User: The target is a Peptidase C51 domain-containing protein from Rhodobacterales, and the sequence may be one domain of it.
Target sequence: MPYTPATAIAFAQRQSGRYGDGQCWTLVEAAITGAGGRSSIPQTPNFGPNVAYVWGDVVEVSQLRAGDVVQYQNFTWTQNTRIDTTSPDGTGFSESSRTEGRGLPHHSGLVVRVISQGMVEVIEQNIPPRSGPVQTFQIALSAPATTTETTRSGTTVTVTTISHSVSGIVRCYRPIAAVP
Starting minibinder, 67 residues: MSDEDDERFNVEIEIRFPDGREVTLRMPLREFDRWVEEYMRENGLPYDEANERLEAELRQALAEEAR
All structures and binding changes here are a computer model's predictions, not laboratory observations. The first variant carries N10L, on the binder's strand 1, and M40F, on its helix 2. Do these substitutions cost us anything in binding to the target?

Reply: Yes, a large loss of binding is predicted. In the template, N10 forms a backbone-to-backbone hydrogen bond with the target's T99, while M40 only grazes the target's Q135. With both substitutions in place, the model no longer settles on a reliable placement for the binder, so there are no new contacts to interpret. Because the two came together, neither can be blamed alone. The template stays as it was.

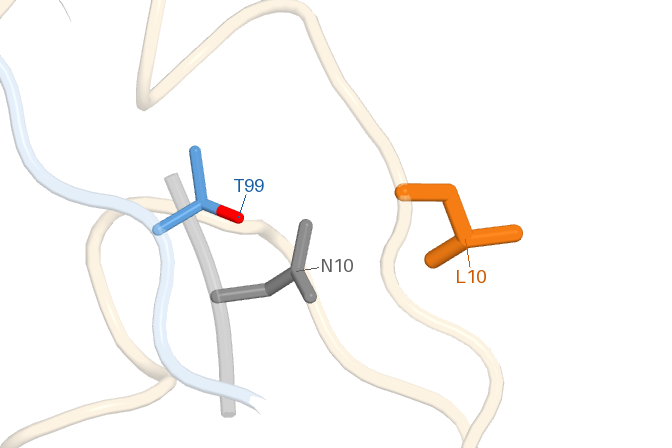
Close-up of N10L near the target's T99, with the old side chain in gray, the new one in orange and the target in blue. These views use one predicted model apiece and draw its polar contacts as dashes; the text goes by what most predictions agree on, which may be fewer bonds.

User: Next, V11L on strand 1 together with E55Y on helix 3. Would the pair help or hurt the interaction with the target?

Reply: Hurt, and badly, according to the prediction. V11 rests against the target's R98, and E55 hydrogen-bonds to the target's S96. The variant has no dependable modelled pose, so the fate of those contacts is unknown. One plausible factor is that tyrosine replaces a negatively charged side chain with a bulky aromatic one, but V11L changes at the same time and the blame can't be divided. The template is unchanged.

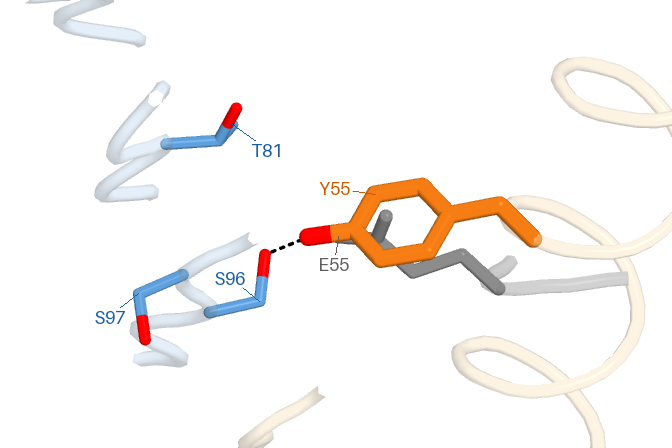
Close-up of E55Y with the target's T81, S96 and S97.

User: Now a single substitution, N51Q, on helix 3. Does predicted binding rise?

Reply: Yes, it is predicted to rise, by a clear margin. N51 already hydrogen-bonds to the target's R98 and lies against it, and Q51 does both as well. Glutamine carries the same amide group on a longer side chain, so the extra reach may suit this spot, though the contact list shows little difference. The binder's I15 even loses its contact with the target's S94. N51Q is carried forward into the template.

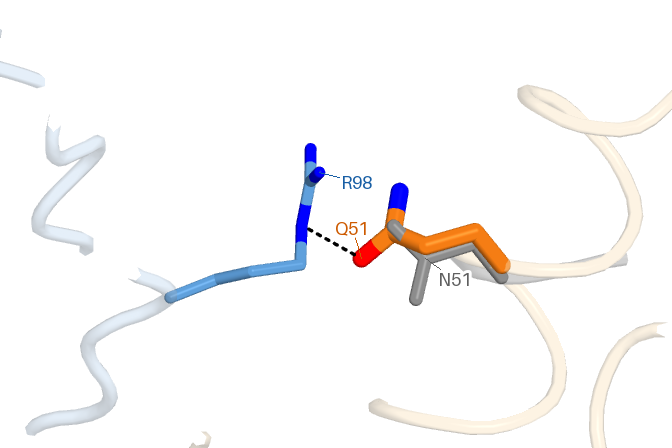
Close-up of N51Q beside the target's R98.

User: With Q51 in the template, take R30E and D33N, both on helix 2. Does this variant retain, exceed or fall short of the template's binding?

Reply: It roughly retains it, by the model's estimate. At position 30, glutamate still rests on the target's P129, as arginine did. At position 33, the aspartate's salt bridge with the target's R130 gives way to a side-chain hydrogen bond to the backbone of the target's P128. Contacts from M1 to P129 and from L29 to R98 also disappear. Swapping one polar contact for another may explain the near tie, but the pair can't be separated. Neither substitution is kept.

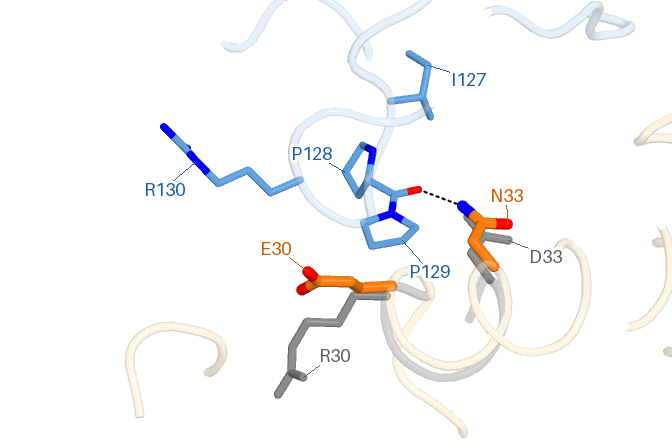
Close-up of R30E and D33N with the target's I127, P128, P129 and R130.

User: Then F9G, in the loop before strand 1, and L29P, on helix 2. Can this variant out-bind the template?

Reply: No, it is predicted to fall far short. F9 covers a patch of the target made of T99, E100, G101 and L104, and L29 leans on R98 and E100. The variant loses any trustworthy pose. Glycine has no side chain to cover that patch, which probably hurts, while proline often disrupts a helix. Either could contribute, and the test doesn't tell them apart. F9 and L29 remain.

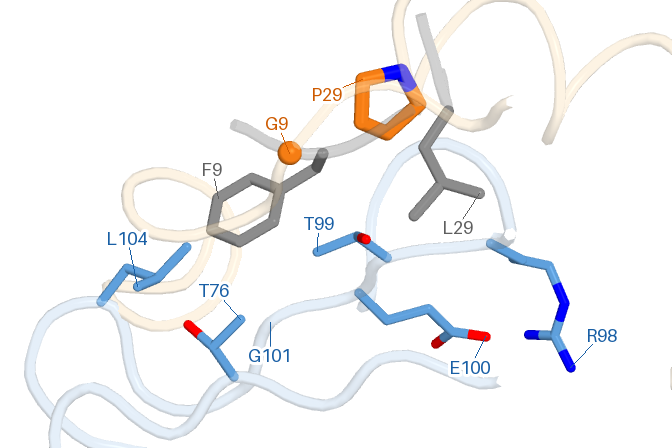
Close-up of F9G and L29P with the target's T76, R98, T99, E100, G101 and L104.

User: What about R8E, on helix 1, with E12D, on strand 1? Is there a cost in binding?

Reply: Yes, a large one is predicted. R8 has only glancing contact with the target's T76, T99 and L104. E12 pairs with the target's S97 through a backbone-to-backbone hydrogen bond. No reliable pose emerges for the variant, so its contacts can't explain the loss. E12D keeps the charge and shortens the side chain, whereas R8E reverses the charge; which matters more is unresolved. The template stands.

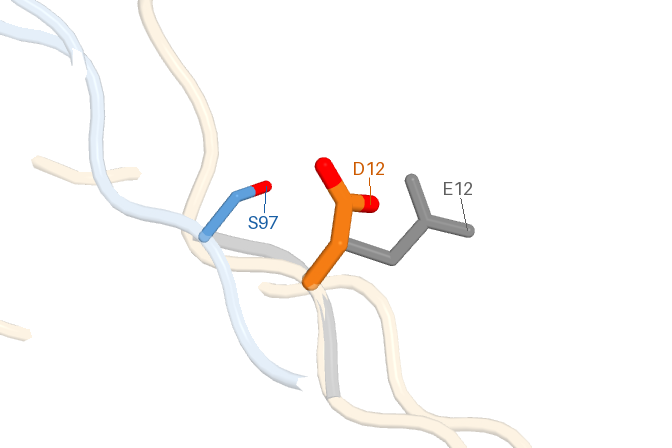
Close-up of E12D near the target's S97.

User: Consider M1R, at the start of the chain, with F9N. Help or hurt?

Reply: Hurt, with a large predicted loss. The binder shifts on the target. N9 hydrogen-bonds to the backbone of G101 and to R102, but no longer covers T99, E100 or L104. M1 had rested on the target's P128 and P129; R1 only brushes R130. The binder gains an R8 backbone pairing with G101 and a D33 salt bridge with R98, yet loses contacts from P18, Y47 and D48. Replacing a large aromatic with a small polar side chain probably weakens the cover over that patch, though M1R may share the blame. Neither is adopted.

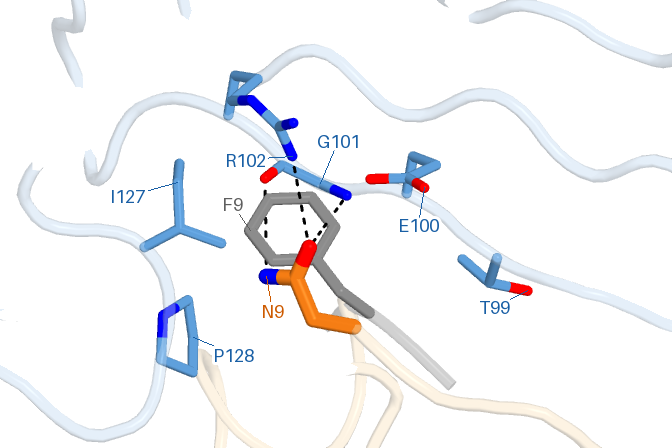
Close-up of F9N with the target's T99, E100, G101, R102, I127 and P128.

User: Next come V11E and F17Q, both on strand 1. Does binding rise with them?

Reply: No, it is predicted to fall, though not as drastically as with the F9 variants. On paper E11 looks attractive: it forms a salt bridge with the target's R98, where V11 made a nonpolar contact. Position 17 touches the target's T91 and G92 only lightly before and after. D33 also gains a salt bridge with R98, while M1 and R59 lose contacts. The contacts don't account for the drop, and a new salt bridge is clearly no guarantee of a better score. V11 and F17 stay in the template.

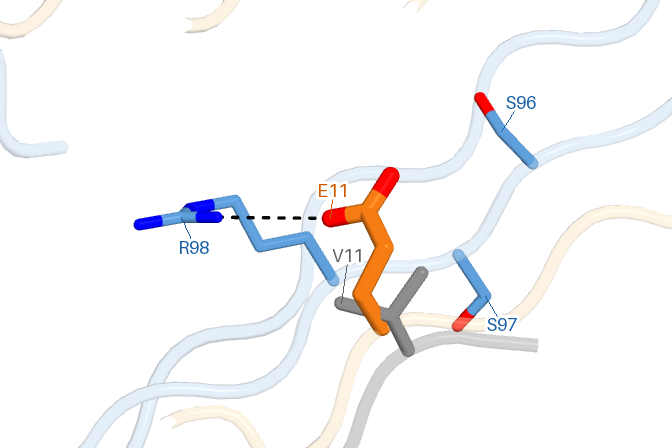
Close-up of V11E with the target's S96, S97 and R98.

User: F17 can also become lysine. Take F17K with L29H: does the variant retain, exceed or fall short of the template's binding?

Reply: It falls far short in the prediction. Surprisingly, the listed contacts hardly change: K17 still skims T91 and G92, H29 still lies against R98 and E100, and I15 gains a contact with S94. The contacts therefore don't explain the result. Both substitutions replace a nonpolar side chain with a more polar one, which may be unfavorable here, but their effects remain tangled. The template is kept.

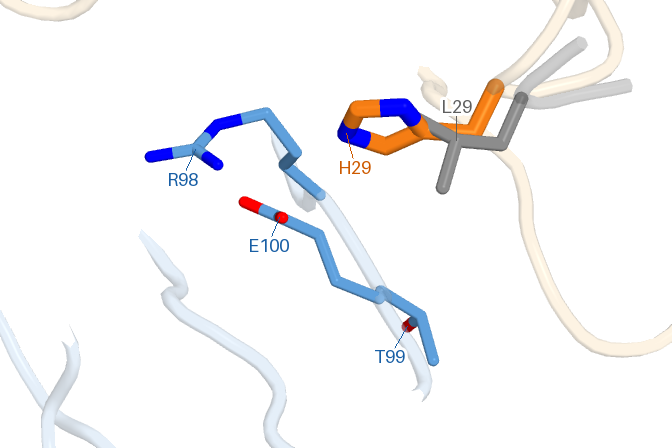
Close-up of L29H with the target's R98, T99 and E100.

User: I13V, on strand 1, is a single substitution. Can it out-bind the template?

Reply: No, it is predicted to tie. I13 lies against the target's S96, while the smaller V13 has only light contact with E95 and S96. Elsewhere, I15 reaches S94 and E55 settles against S96, but R59 loses its contacts with S94. These gains and losses may simply balance. Valine looks tolerable at this position, but I13 stays.

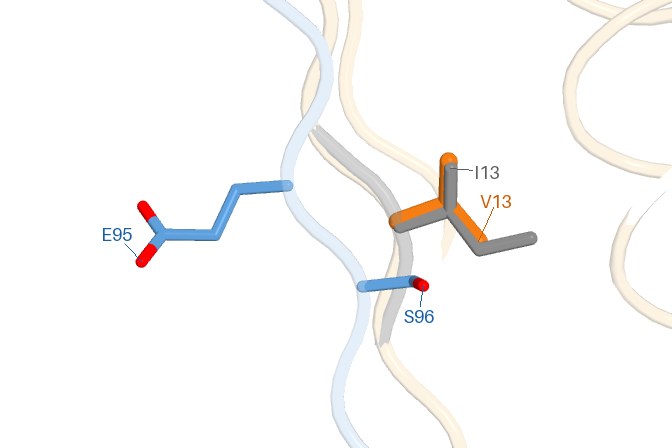
Close-up of I13V with the target's E95 and S96.

User: Now N10F, on strand 1, with D48S, on helix 3. Do they cost anything?

Reply: No real cost is predicted; binding holds about level. F10 keeps the backbone-to-backbone hydrogen bond with the target's T99, which doesn't depend directly on side-chain identity. S48 keeps the hydrogen bond to the backbone of Q138 but loses D48's contact with F137, as expected for a smaller side chain. Q51 gains a hydrogen bond to E100. As a pair, these changes are tolerated, and the template is not updated.

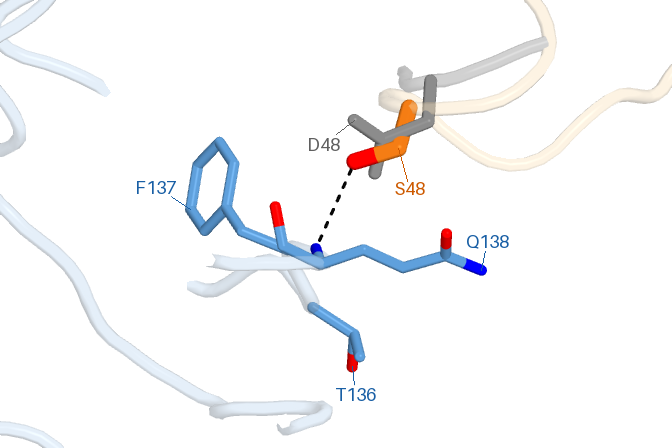
Close-up of D48S with the target's T136, F137 and Q138.

User: R8 comes up again, this time alone, as R8I. Would that help or hurt?

Reply: Neither, really; the model scores it about even. R8 only skims T76, T99 and L104, and I8 keeps a light touch on T99 alone. E37 gains a contact with the target's P129, while M1 and R30 lose theirs. A side chain with so little contact probably contributes little, so losing its positive charge is tolerated. R8 remains in the template.

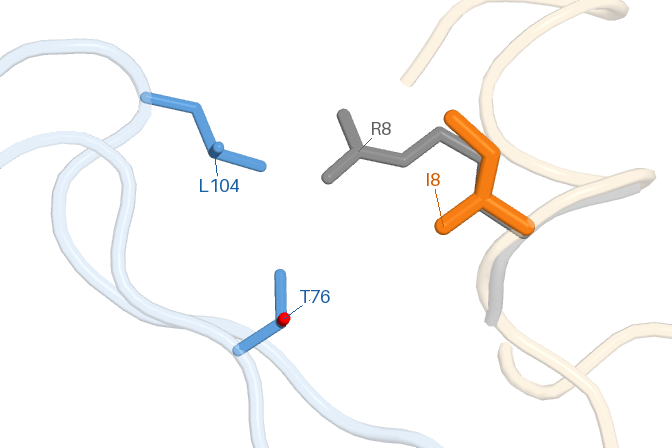
Close-up of R8I with the target's T76 and L104.

User: D5L, on helix 1, and Y47R, on helix 3, come together next. Does binding rise?

Reply: Yes, a clear rise is predicted. D5 had no steady contact, whereas L5 rests on the target's P129, a nonpolar match that may help. R47 hydrogen-bonds to the target's Q135 and still lies against F137, despite sitting close to the like-charged R130. In addition, F32 now contacts R98, and E55 forms a salt bridge with it. Contacts from M1, D48 and Q51 are lost. The credit belongs to the pair, and both substitutions enter the template.

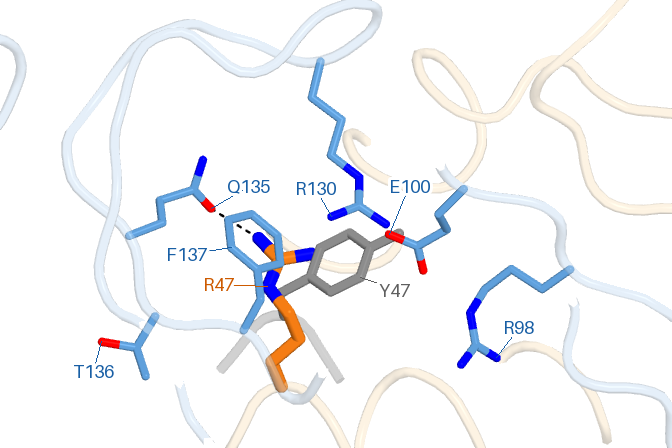
Close-up of Y47R with the target's R98, E100, R130, Q135, T136 and F137.

User: On this updated template, try F9Y with E55R. Does the variant retain, exceed or fall short of its binding?

Reply: It falls far short, the model predicts. Y9 keeps every listed contact of F9, with T99, E100, G101 and L104. The clearer change is at position 55, where arginine gives up the salt bridge with the target's R98 and hydrogen-bonds to S96 instead. Placing a positive charge near another is a likely penalty, though F9Y can't be cleared of blame. Both positions revert.

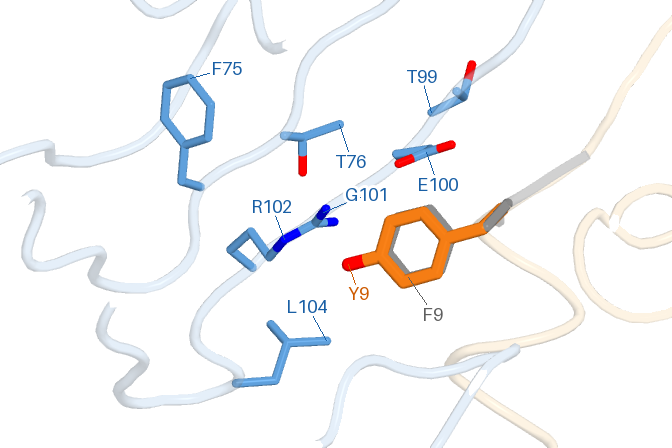
Close-up of F9Y with the target's F75, T76, T99, E100, G101, R102 and L104.

User: R30E returns, now paired with E55T. Can this one out-bind the template?

Reply: No, it is predicted to fall far short. E30 still rests on P129, as R30 does. T55, however, is uncharged and shorter; it loses the salt bridge with R98 and has only slight contact with S96. D33 picks up a salt bridge with R98, and Q51 a hydrogen bond to it, but these evidently don't compensate. Losing the acid at 55 is a reasonable suspect, though the pair leaves some doubt. The template holds.

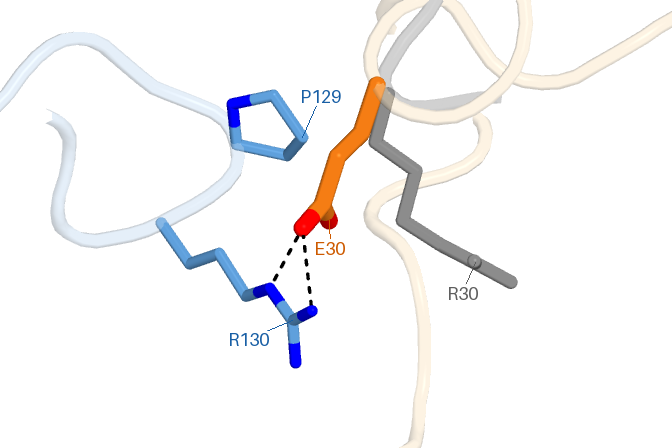
Close-up of R30E with the target's P129 and R130.

User: Next, D48A and E52D, both on helix 3. Do they cost us binding?

Reply: No, the variant is predicted to gain, by a clear margin. A48 keeps contact with the target's Q138 without the acid. E52 had no steady contact, but D52 hydrogen-bonds to Q79 and forms a salt bridge with R98, an opposite-charge pairing that may help. Q51 also lies against R98 and hydrogen-bonds to E100. L29 loses its contact with R98, and R59 its hydrogen bond to S94. Both substitutions are carried forward, with the credit shared.

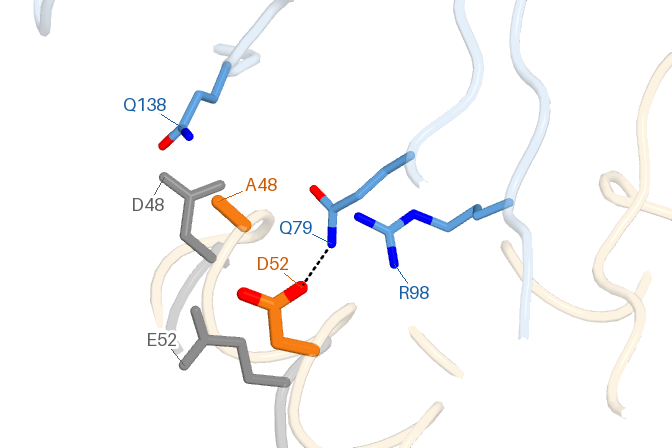
Close-up of D48A and E52D with the target's Q79, R98 and Q138.

User: From that template, take N10P on strand 1 and E22R on strand 2. Help or hurt?

Reply: Hurt, with a large predicted loss. The model still draws the backbone hydrogen bond between position 10 and T99, and position 22 has no steady contact before or after. E14 loses its contact with F93, and D52 its salt bridge with R98, while P18, L29 and D33 gain contacts. Losing the D52 pairing may matter, but the contacts don't settle the cause or separate the two substitutions. The template is unchanged.

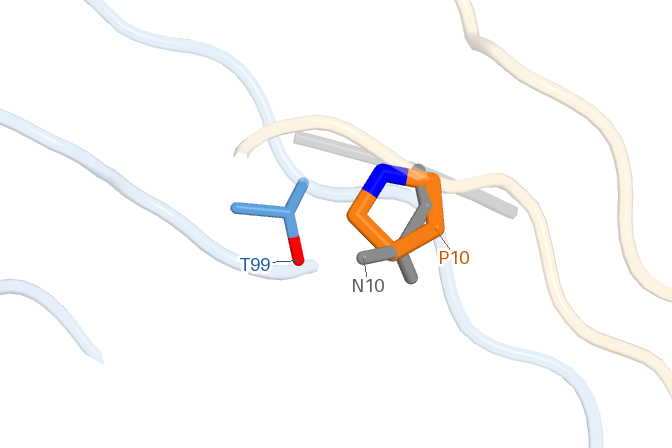
Close-up of N10P with the target's T99.

User: Which design stands as the overall best?

Reply: The template with D5L, Y47R, D48A, N51Q and E52D. It is predicted to bind far better than the starting design, and its modelled interface is confident.
Final design: MSDELDERFNVEIEIRFPDGREVTLRMPLREFDRWVEEYMRENGLPRAEAQDRLEAELRQALAEEAR

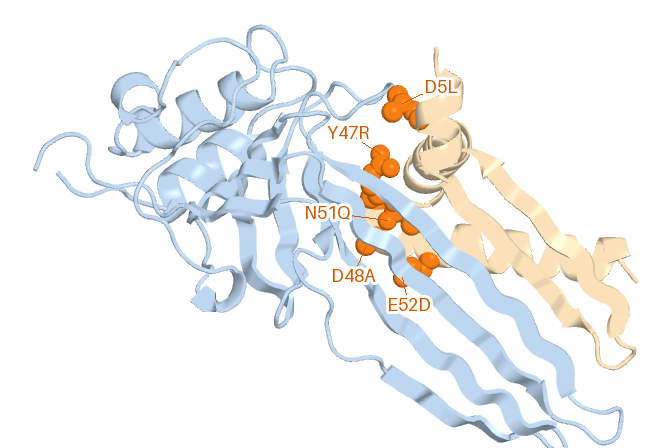
The whole final complex, with the target in pale blue, the binder in pale orange and the side chains that differ from the start as orange spheres.

User: So what does this target want from a binder?

Reply: The predictions favor a strand that pairs with the target's own edge, backed by helices that surround R98. On strand 1, N10, E12, E14 and R16 make backbone hydrogen bonds to T99, S97, E95 and F93. Side chains there still matter: position 10 tolerates phenylalanine in one pair, but the leucine and proline pairs lose heavily.

F9 should stay a large aromatic over T99, E100, G101 and L104. Glycine, asparagine and even tyrosine all appear in variants with large losses, though always with a partner. V11 and L29 are best left nonpolar and unchanged, with the same caution. I13 can shrink to valine, and R8 can become isoleucine, at little predicted cost.

On helix 3, the target's R98 favors acids at 55 and 52 and a glutamine at 51. Only the glutamine was isolated as a gain. Tyrosine, arginine and threonine at 55 all accompany large losses, so that acid looks worth protecting. Position 47 suits an arginine that reaches Q135 and lies along F137, position 48 accepts a small alanine, and position 5 offers a leucine to P129; these gains came in pairs.

What to avoid is stripping the cover from the F9 patch, removing the acid at 55, or trusting a new salt bridge by itself: V11E gains one with R98, and its variant is still predicted to bind less well.